# Design review: a minibinder against methenyltetrahydrofolate cyclohydrolase

Target, a protostome methenyltetrahydrofolate cyclohydrolase (possibly a single domain): MSDQPHHPSENSTTQAKLIDGKKISQDFQKELKVKVDEWVNSGHRRPVLIAVLVGDDPASQKYVHNKMLAARNVGITSETIRMPKTSTEAEVLAKVHQLNEDPQVDGILVQLPVPEGIDERKVCNAVDPRKDVDGFHILNVGKLTLNMDTFVPATALGVIELIKRSNIKTFGKNVLICGRSKNVGLPMAMLLHSDARNELSGGEATVVLCHRNTPPEELEFFAKRADIIISATGVVGLIKPSMIKPGACVIDVGITRITTPEGKSKIVGDVDFEGVSKIAGHITPVPGGVGPMTVAMLMHNTFKAAMDLAKSS

Starting binder, 68 residues: SEREFYRLMEEKLEELMKEVLRLSGLSDDEMEELLYNEGLSKADFSPAELQLFADFNKESDRIRKKYQ

Computed backbone of the complex, before any changes:
Amino acid sequence: MSDQPHHPSENSTTQAKLIDGKKISQDFQKELKVKVDEWVNSGHRRPVLIAVLVGDDPASQKYVHNKMLAARNVGITSETIRMPKTSTEAEVLAKVHQLNEDPQVDGILVQLPVPEGIDERKVCNAVDPRKDVDGFHILNVGKLTLNMDTFVPATALGVIELIKRSNIKTFGKNVLICGRSKNVGLPMAMLLHSDARNELSGGEATVVLCHRNTPPEELEFFAKRADIIISATGVVGLIKPSMIKPGACVIDVGITRITTPEGKSKIVGDVDFEGVSKIAGHITPVPGGVGPMTVAMLMHNTFKAAMDLAKSS
Amino acid sequence: SEREFYRLMEEKLEELMKEVLRLSGLSDDEMEELLYNEGLSKADFSPAELQLFADFNKESDRIRKKYQ
């Protein structure tokens, strides 16, 4: 099914099939709510997600609010612990340790960024690996690299779910990933290149992982060969129609607020959506592609944490 | 109690985000998407939007003292 697009010369108006991330996320959350309700009705405690928000960052406040709304939507109990911007590293670590020891808490996330003077890696590694629903603890990163069952960072997991639900095959395909972040590009590279028989099932693809220092001519060379392009850079217009193999799947993870010539605000991704849509077989929009999946996958990870913790008690 | 403080601030944040959305001129989906991928997005707020957050944060600090 992933190779359905035809050359335009035979169909005159061939357009990429839209990967509707908003709908897929809604369907996923509806399915998850059923599973959570069944879990509770079978006698288990309702799963609990705790977010620790340190300081006053506006974006962080919105991130956490959206996570709490999603938790409510799927029947997960949630709470945001709000620590002042003057909090010390020791105070944050102490709060995390308190939550680690609380048997009523299943998932813990610390909303980044934390205030200057606090070591983010130290805080992320202080979260109990069994409650690390963001997947940032070094143990869980290690498990992911070895394709062991673990918490996958939500954005990467969301992209994989979009590919799966769109019936796009990865076995034997060329994948280009633009962006090497530890939370998106790297996890996706690990998942897509891995053996499908691993505990955390792999995509069996050939993966090229590019970044801002990849020469433009090399980026174009790899993009022209790619069956799947995943761009997570925040560089508006990075992925152009001239770079696309006909019928490719193009996943846009980028999110950038721009001002139009008319003075209006607008959200765009890394991909020249209109131009690429005429060549690609599948394409995600921005908004409504990858973004909606991220919070859905965080809820998936929280439910996973609750189930795993229940087994070990 | 701290839990009561957290619940109150969540309600006030919900009200704040409605106003921020109105000032932004973005759809709900666009605003939500802008803030999903903190490591990959450039979350920009206008000066008017930032003032709303500043007012919220001052109010949060004031209320926090009441619950200590």

The site included a largely helical stretch of the target from Asp56 to Asn66, along with Arg82 and Lys85. It also took in the strand residues Arg257 and Lys264 to Ile267, a loop and helix spanning Pro287 to Val295, and Lys22.

All structures and effects on binding were computed rather than measured. Each mutant was built on and compared with the best design so far, called the reference.

## p.Tyr6Glu + p.Asn57Lys

With p.Tyr6Glu + p.Asn57Lys, predicted binding came out stronger than for the starting design. In binder helix 1, Tyr6 had rested against target Arg82, whereas Glu6 found no stable partner. In helix 3, Lys57 gave up the asparagine's hydrogen bonds to target Gln61 and the Asp56 backbone, and lay against Asp56 and Pro58.

A positive charge may have suited that acidic loop, but the binder also shifted and neither change was tested alone. Both were carried forward.

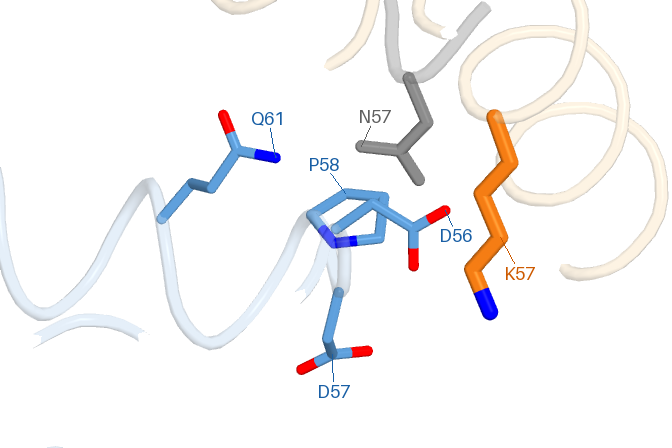
The p.Asn57Lys change, with the old side chain gray, the new one orange, and target Asp56, Asp57, Pro58 and Gln61 blue. Throughout, dashed lines are the polar contacts of just the one model drawn; some don't hold up in repeat predictions, and the text doesn't count them.

## p.Glu30Asp + p.Lys57Asn

Compared with the reference, p.Glu30Asp + p.Lys57Asn was predicted to reduce affinity. Glu30, in binder helix 2, had touched target Lys266, Ile267 and Pro287 and hydrogen-bonded to the Ile267 backbone. Aspartate, one methylene shorter, reached only Pro287. The restored Asn57 merely grazed target Asp56 and Pro58. Either loss could have mattered, and neither change was kept.

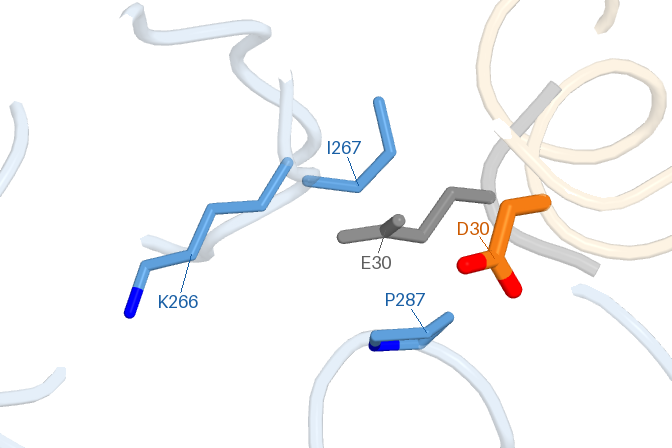
The p.Glu30Asp change beside target Lys266, Ile267 and Pro287.

## p.Leu16Pro + p.Glu33Arg + p.Asp61Asn

The p.Leu16Pro + p.Glu33Arg + p.Asp61Asn mutant was likely a far poorer binder than the reference, and was dropped. It could not be placed reliably, leaving only the old contacts to interpret. Binder Leu16 had met target Pro58, binder Glu33 had hydrogen-bonded to the target Gly288 backbone, and binder Asp61 had paired with target Lys85. Proline may have distorted helix 1, while arginine could not replace glutamate as a hydrogen-bond acceptor.

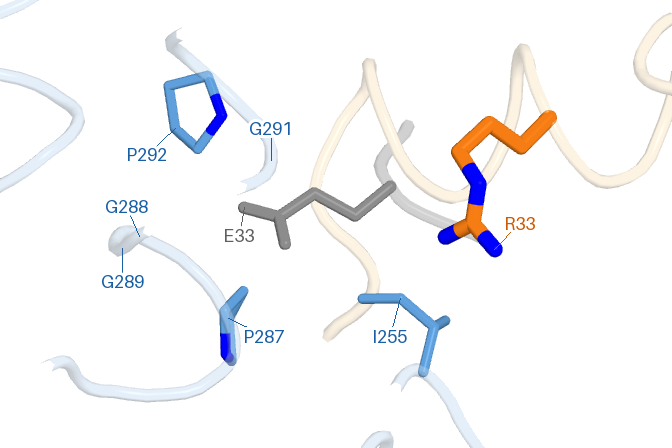
The p.Glu33Arg change, overlaid on the reference pose, near target Pro287, Gly288 and Gly291.

## p.Asp29Arg + p.Glu30Met

For p.Asp29Arg + p.Glu30Met, the computed verdict was a severely impaired binder. No dependable pose emerged, and the reference stood. Binder Asp29 had formed a salt bridge with target Lys22, which arginine would be expected to repel. Methionine at position 30 offered length, but no carboxylate to bond with the target Ile267 backbone.

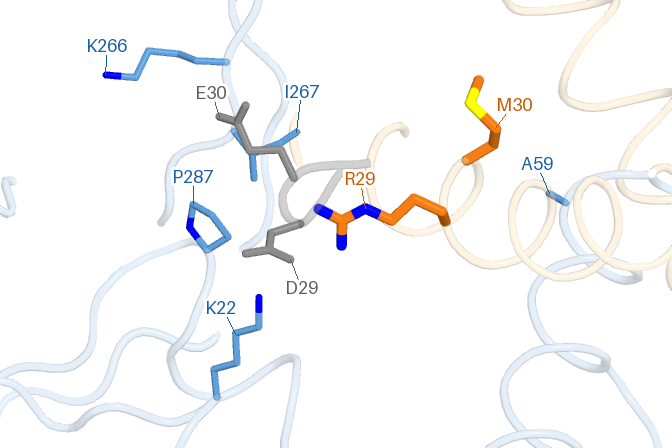
The p.Asp29Arg + p.Glu30Met changes, overlaid on the reference pose, with target Lys22, Lys266, Ile267 and Pro287.

## p.Glu33Trp + p.Leu34Tyr

With p.Glu33Trp + p.Leu34Tyr, modelled binding came out far weaker than for the reference. In helix 2, Glu33 had fitted against target Pro287 and Gly291, and binder Leu34 against target Arg257 and Ile267. Large aromatic rings may have crowded this surface, though the mutant's placement was too uncertain to tell. The pair was discarded.

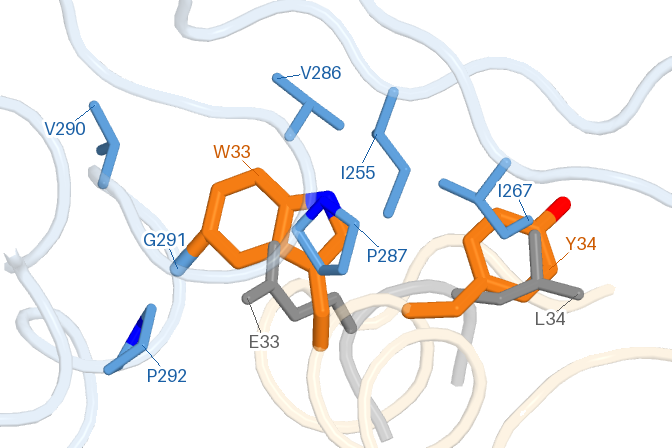
The p.Glu33Trp + p.Leu34Tyr changes among target Ile255, Ile267, Pro287 and Gly291.

## p.Leu26Gly + p.Leu34Phe + p.Asn37Gly

The p.Leu26Gly + p.Leu34Phe + p.Asn37Gly mutant was predicted to reduce affinity sharply, and was set aside without a credible pose. In the binder's loops, Leu26 had covered target Arg257 and Ser265 to Ile267, while Asn37 had hydrogen-bonded to the target Ile255 backbone. Losing that bond, adding bulk at position 34 or loosening both ends of helix 2 could each have contributed.

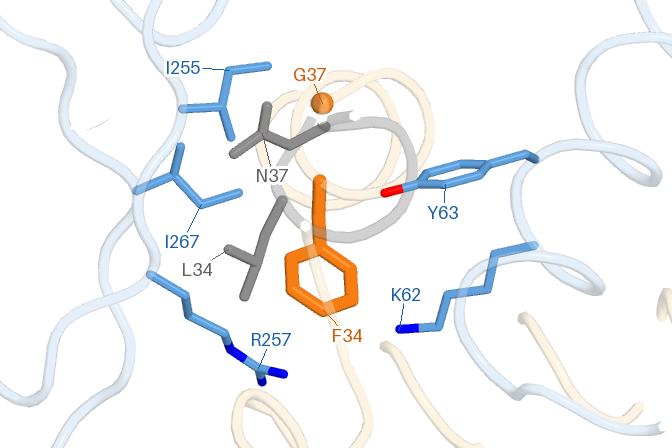
The p.Leu34Phe + p.Asn37Gly changes with target Tyr63, Ile255, Arg257 and Ile267.

## p.Glu11Ala + p.Leu26Gly + p.Glu49Gln

The p.Glu11Ala + p.Leu26Gly + p.Glu49Gln mutant was likely on par with the reference, which stayed in place. Binder position 11 had no lasting contact either way. Gly26 lost the leucine's packing, and Gln49 lost a salt bridge to target Arg257. The binder shifted, however, and its Glu2 and Glu14 gained salt bridges to target Lys95 and Arg72, possibly offsetting the losses.

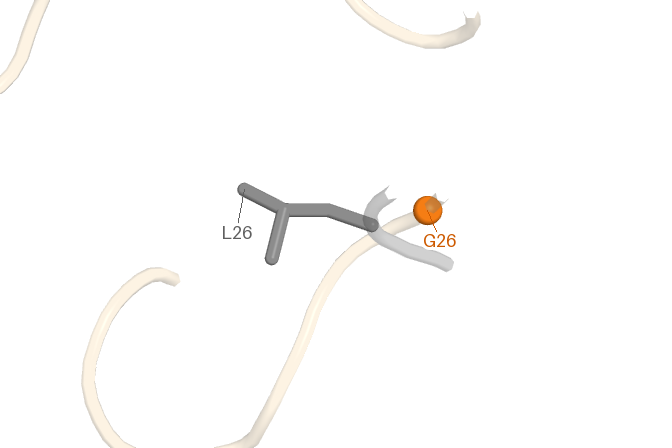
The p.Leu26Gly change, with the old binder overlaid on the new pose and no target residue close enough to draw.

## p.Leu26Met + p.Glu32Asp

For p.Leu26Met + p.Glu32Asp, the predicted verdict was an improved binder. Met26 still touched target Arg257 and Ser265, though no longer Lys266 or Ile267. In binder helix 2, Asp32 hydrogen-bonded to target Asn66, which the longer glutamate had only brushed.

Elsewhere, binder Glu6 gained a salt bridge to target Arg82, and binder Ser24 bonded backbone to backbone with target Ser265. These polar gains may have outweighed the reduced packing. The mutant became the reference.

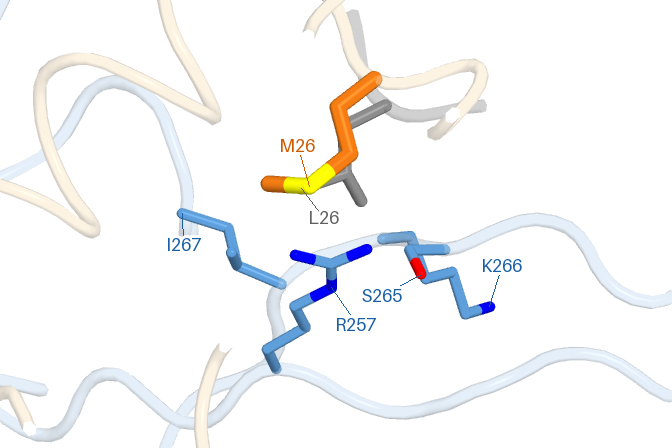
The p.Leu26Met change beside target Arg257, Ser265, Lys266 and Ile267.

## p.Tyr36Met + p.Gly39His

With p.Tyr36Met + p.Gly39His, predicted binding came out about equal to the reference. Binder Tyr36 had lain against target Tyr63, Asn66 and Val295, hydrogen-bonding to Asn66. Methionine kept Tyr63 and reached Gly291, suggesting that a flexible hydrophobic chain could stand in for the ring. Binder loop position 39 stayed unengaged. Neither change was adopted.

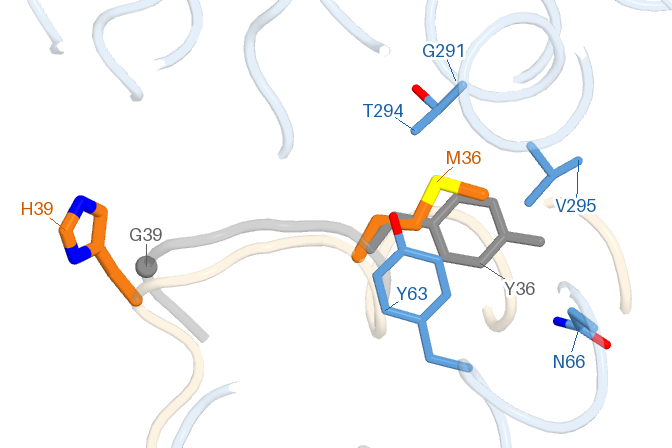
The p.Tyr36Met + p.Gly39His changes with target Tyr63, Asn66, Gly291 and Val295.

## p.Glu10Ile + p.Ser27Thr + p.Ser60Glu

Compared with the reference, p.Glu10Ile + p.Ser27Thr + p.Ser60Glu was predicted to enhance affinity. In helix 1, the nonpolar Ile10 settled against target His65, which glutamate had scarcely touched. In helix 3, Glu60 reached far enough to hydrogen-bond with target Gln61, where serine had lacked a partner. Binder position 27 made no consistent contact before or after. Either new interaction could have explained the gain, and all three changes were carried forward.

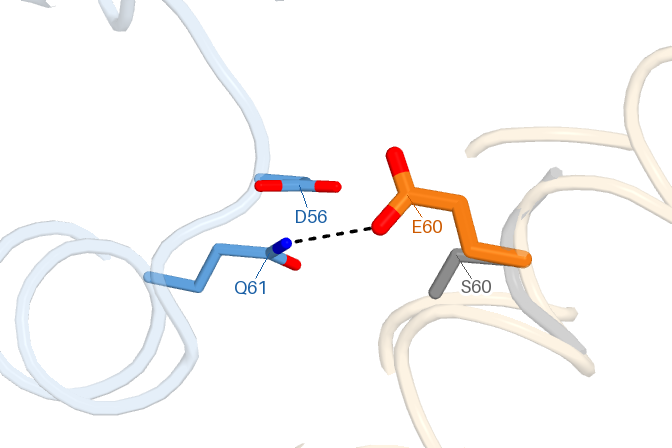
The p.Ser60Glu change near target Asp56 and Gln61.

## p.Glu14Ala + p.Asp29His

The p.Glu14Ala + p.Asp29His mutant was likely a much poorer binder than the reference, and was not kept. Ala14 lost only a glancing contact with target His65. Binder His29 hydrogen-bonded to target Lys22, but the salt bridge was gone, suggesting that charge mattered there. Binder Glu6 and Tyr36 also lost their respective bonds to target Arg82 and Asn66, so the cause may not have been purely local.

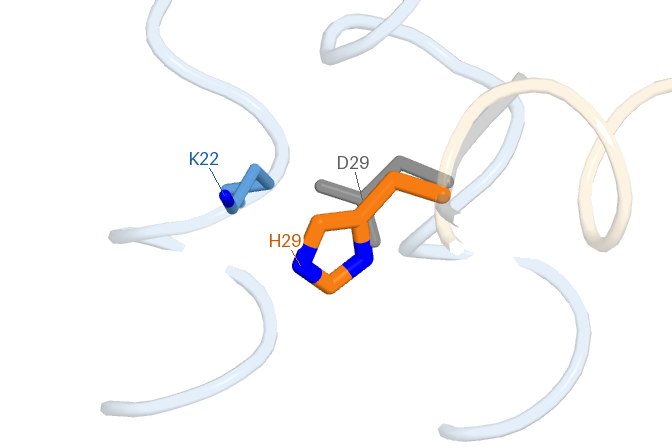
The p.Asp29His change beside target Lys22.

## p.Met9Tyr + p.Leu13Asp + p.Leu34Gln

For p.Met9Tyr + p.Leu13Asp + p.Leu34Gln, the computed verdict was a greatly impaired binder. Yet each new residue found a partner. Tyr9 hydrogen-bonded to target His65, whereas methionine had skimmed Gln61 and Arg82. Binder Asp13 traded packing against target Gln61 and Lys62 for a salt bridge to Lys62, and binder Gln34 traded packing against target Arg257 for a hydrogen bond.

The pose shifted, separating binder Glu6 and Ile10 from target Arg82 and His65. Polar bonds, which carry a cost in shedding water, may have been a poor exchange for hydrophobic contact. The reference was retained.

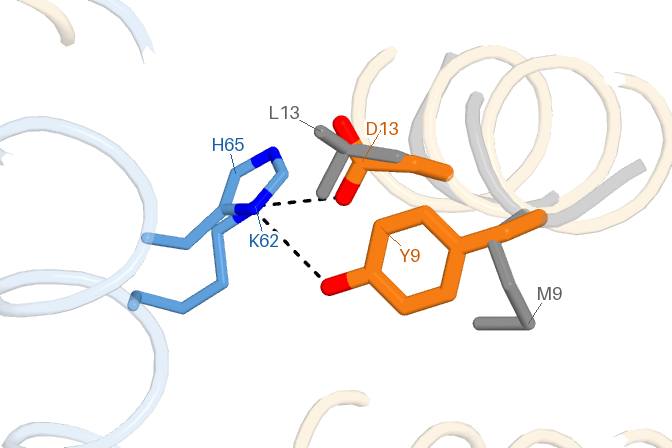
The p.Met9Tyr + p.Leu13Asp changes near target Lys62 and His65, with the old binder overlaid on the new pose.

## p.Glu6Lys + p.Leu34Gln

With p.Glu6Lys + p.Leu34Gln, modelled binding came out weaker than for the reference. Lys6 forfeited the salt bridge to target Arg82 and only skirted Glu79 and Thr80. Arg82 paired with binder Glu60 instead, but also lay near the like-charged binder Arg64. Binder Gln34 stayed against target Arg257 and added a hydrogen bond. The charge reversal was a plausible but unisolated cause, and both changes were dropped.

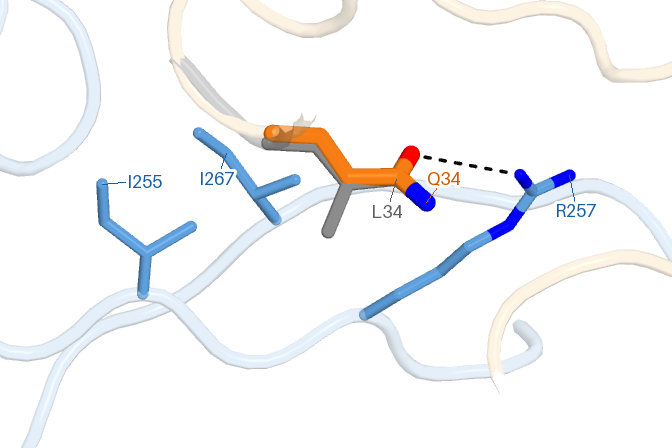
The p.Leu34Gln change with target Ile255, Arg257 and Ile267.

## p.Glu6Arg + p.Met9Gly + p.Leu16Ser

The p.Glu6Arg + p.Met9Gly + p.Leu16Ser mutant was predicted to reduce affinity greatly, and was rejected with its pose unresolved. Arginine replaced the acidic partner of target Arg82, serine removed the leucine that had met target Pro58, and glycine may have destabilized binder helix 1.

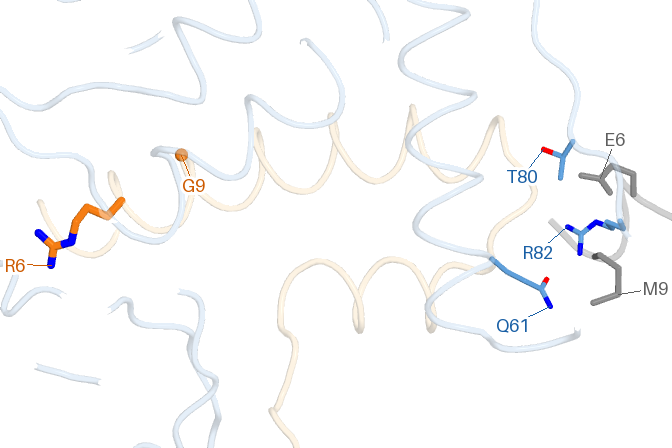
The p.Glu6Arg + p.Met9Gly changes, overlaid on the reference pose, near target Gln61, Thr80 and Arg82.

## The resulting design

The best design carried p.Tyr6Glu + p.Glu10Ile + p.Leu26Met + p.Ser27Thr + p.Glu32Asp + p.Asn57Lys + p.Ser60Glu. It was predicted to bind far better than the start, with a confidently modelled interface.

Final sequence: SEREFERLMIEKLEELMKEVLRLSGMTDDEMDELLYNEGLSKADFSPAELQLFADFKKEEDRIRKKYQ

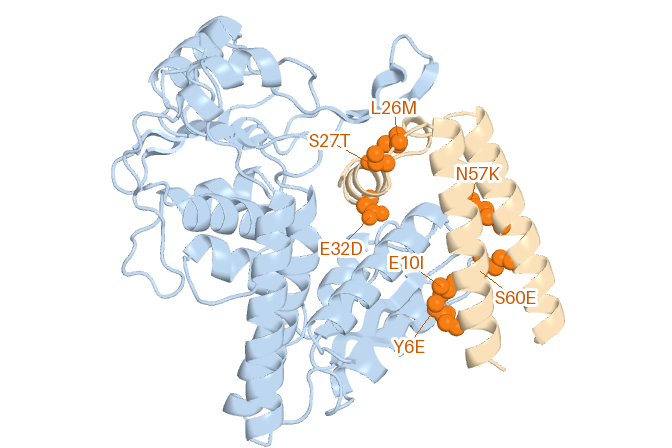
The final complex, with the target pale blue, the binder pale orange and the changed side chains as orange spheres.

## What the predictions favored

Because changes always came in groups, preferences at single positions remained inferences. In binder helix 2, the predictions favored acids: Asp29 for target Lys22, Asp32 for target Asn66, and the longer Glu30 and Glu33 for the target backbone at Ile267 and Gly288.

They also favored hydrophobic side chains at binder positions 10, 13, 16 and 34, facing target His65, Lys62, Pro58 and Arg257 respectively. Binder Glu6, Lys57 and Glu60 complemented target Arg82, Asp56 and Gln61. Binder positions 26 and 36 appeared more permissive, and both accepted methionine.

The predictions disfavored mutants that reversed, removed or shortened the acids at 29, 30 or 33, put a positive charge at 6, replaced Leu34 with an aromatic or polar residue, made Leu13 or Leu16 polar, or introduced proline or glycine into helix 1.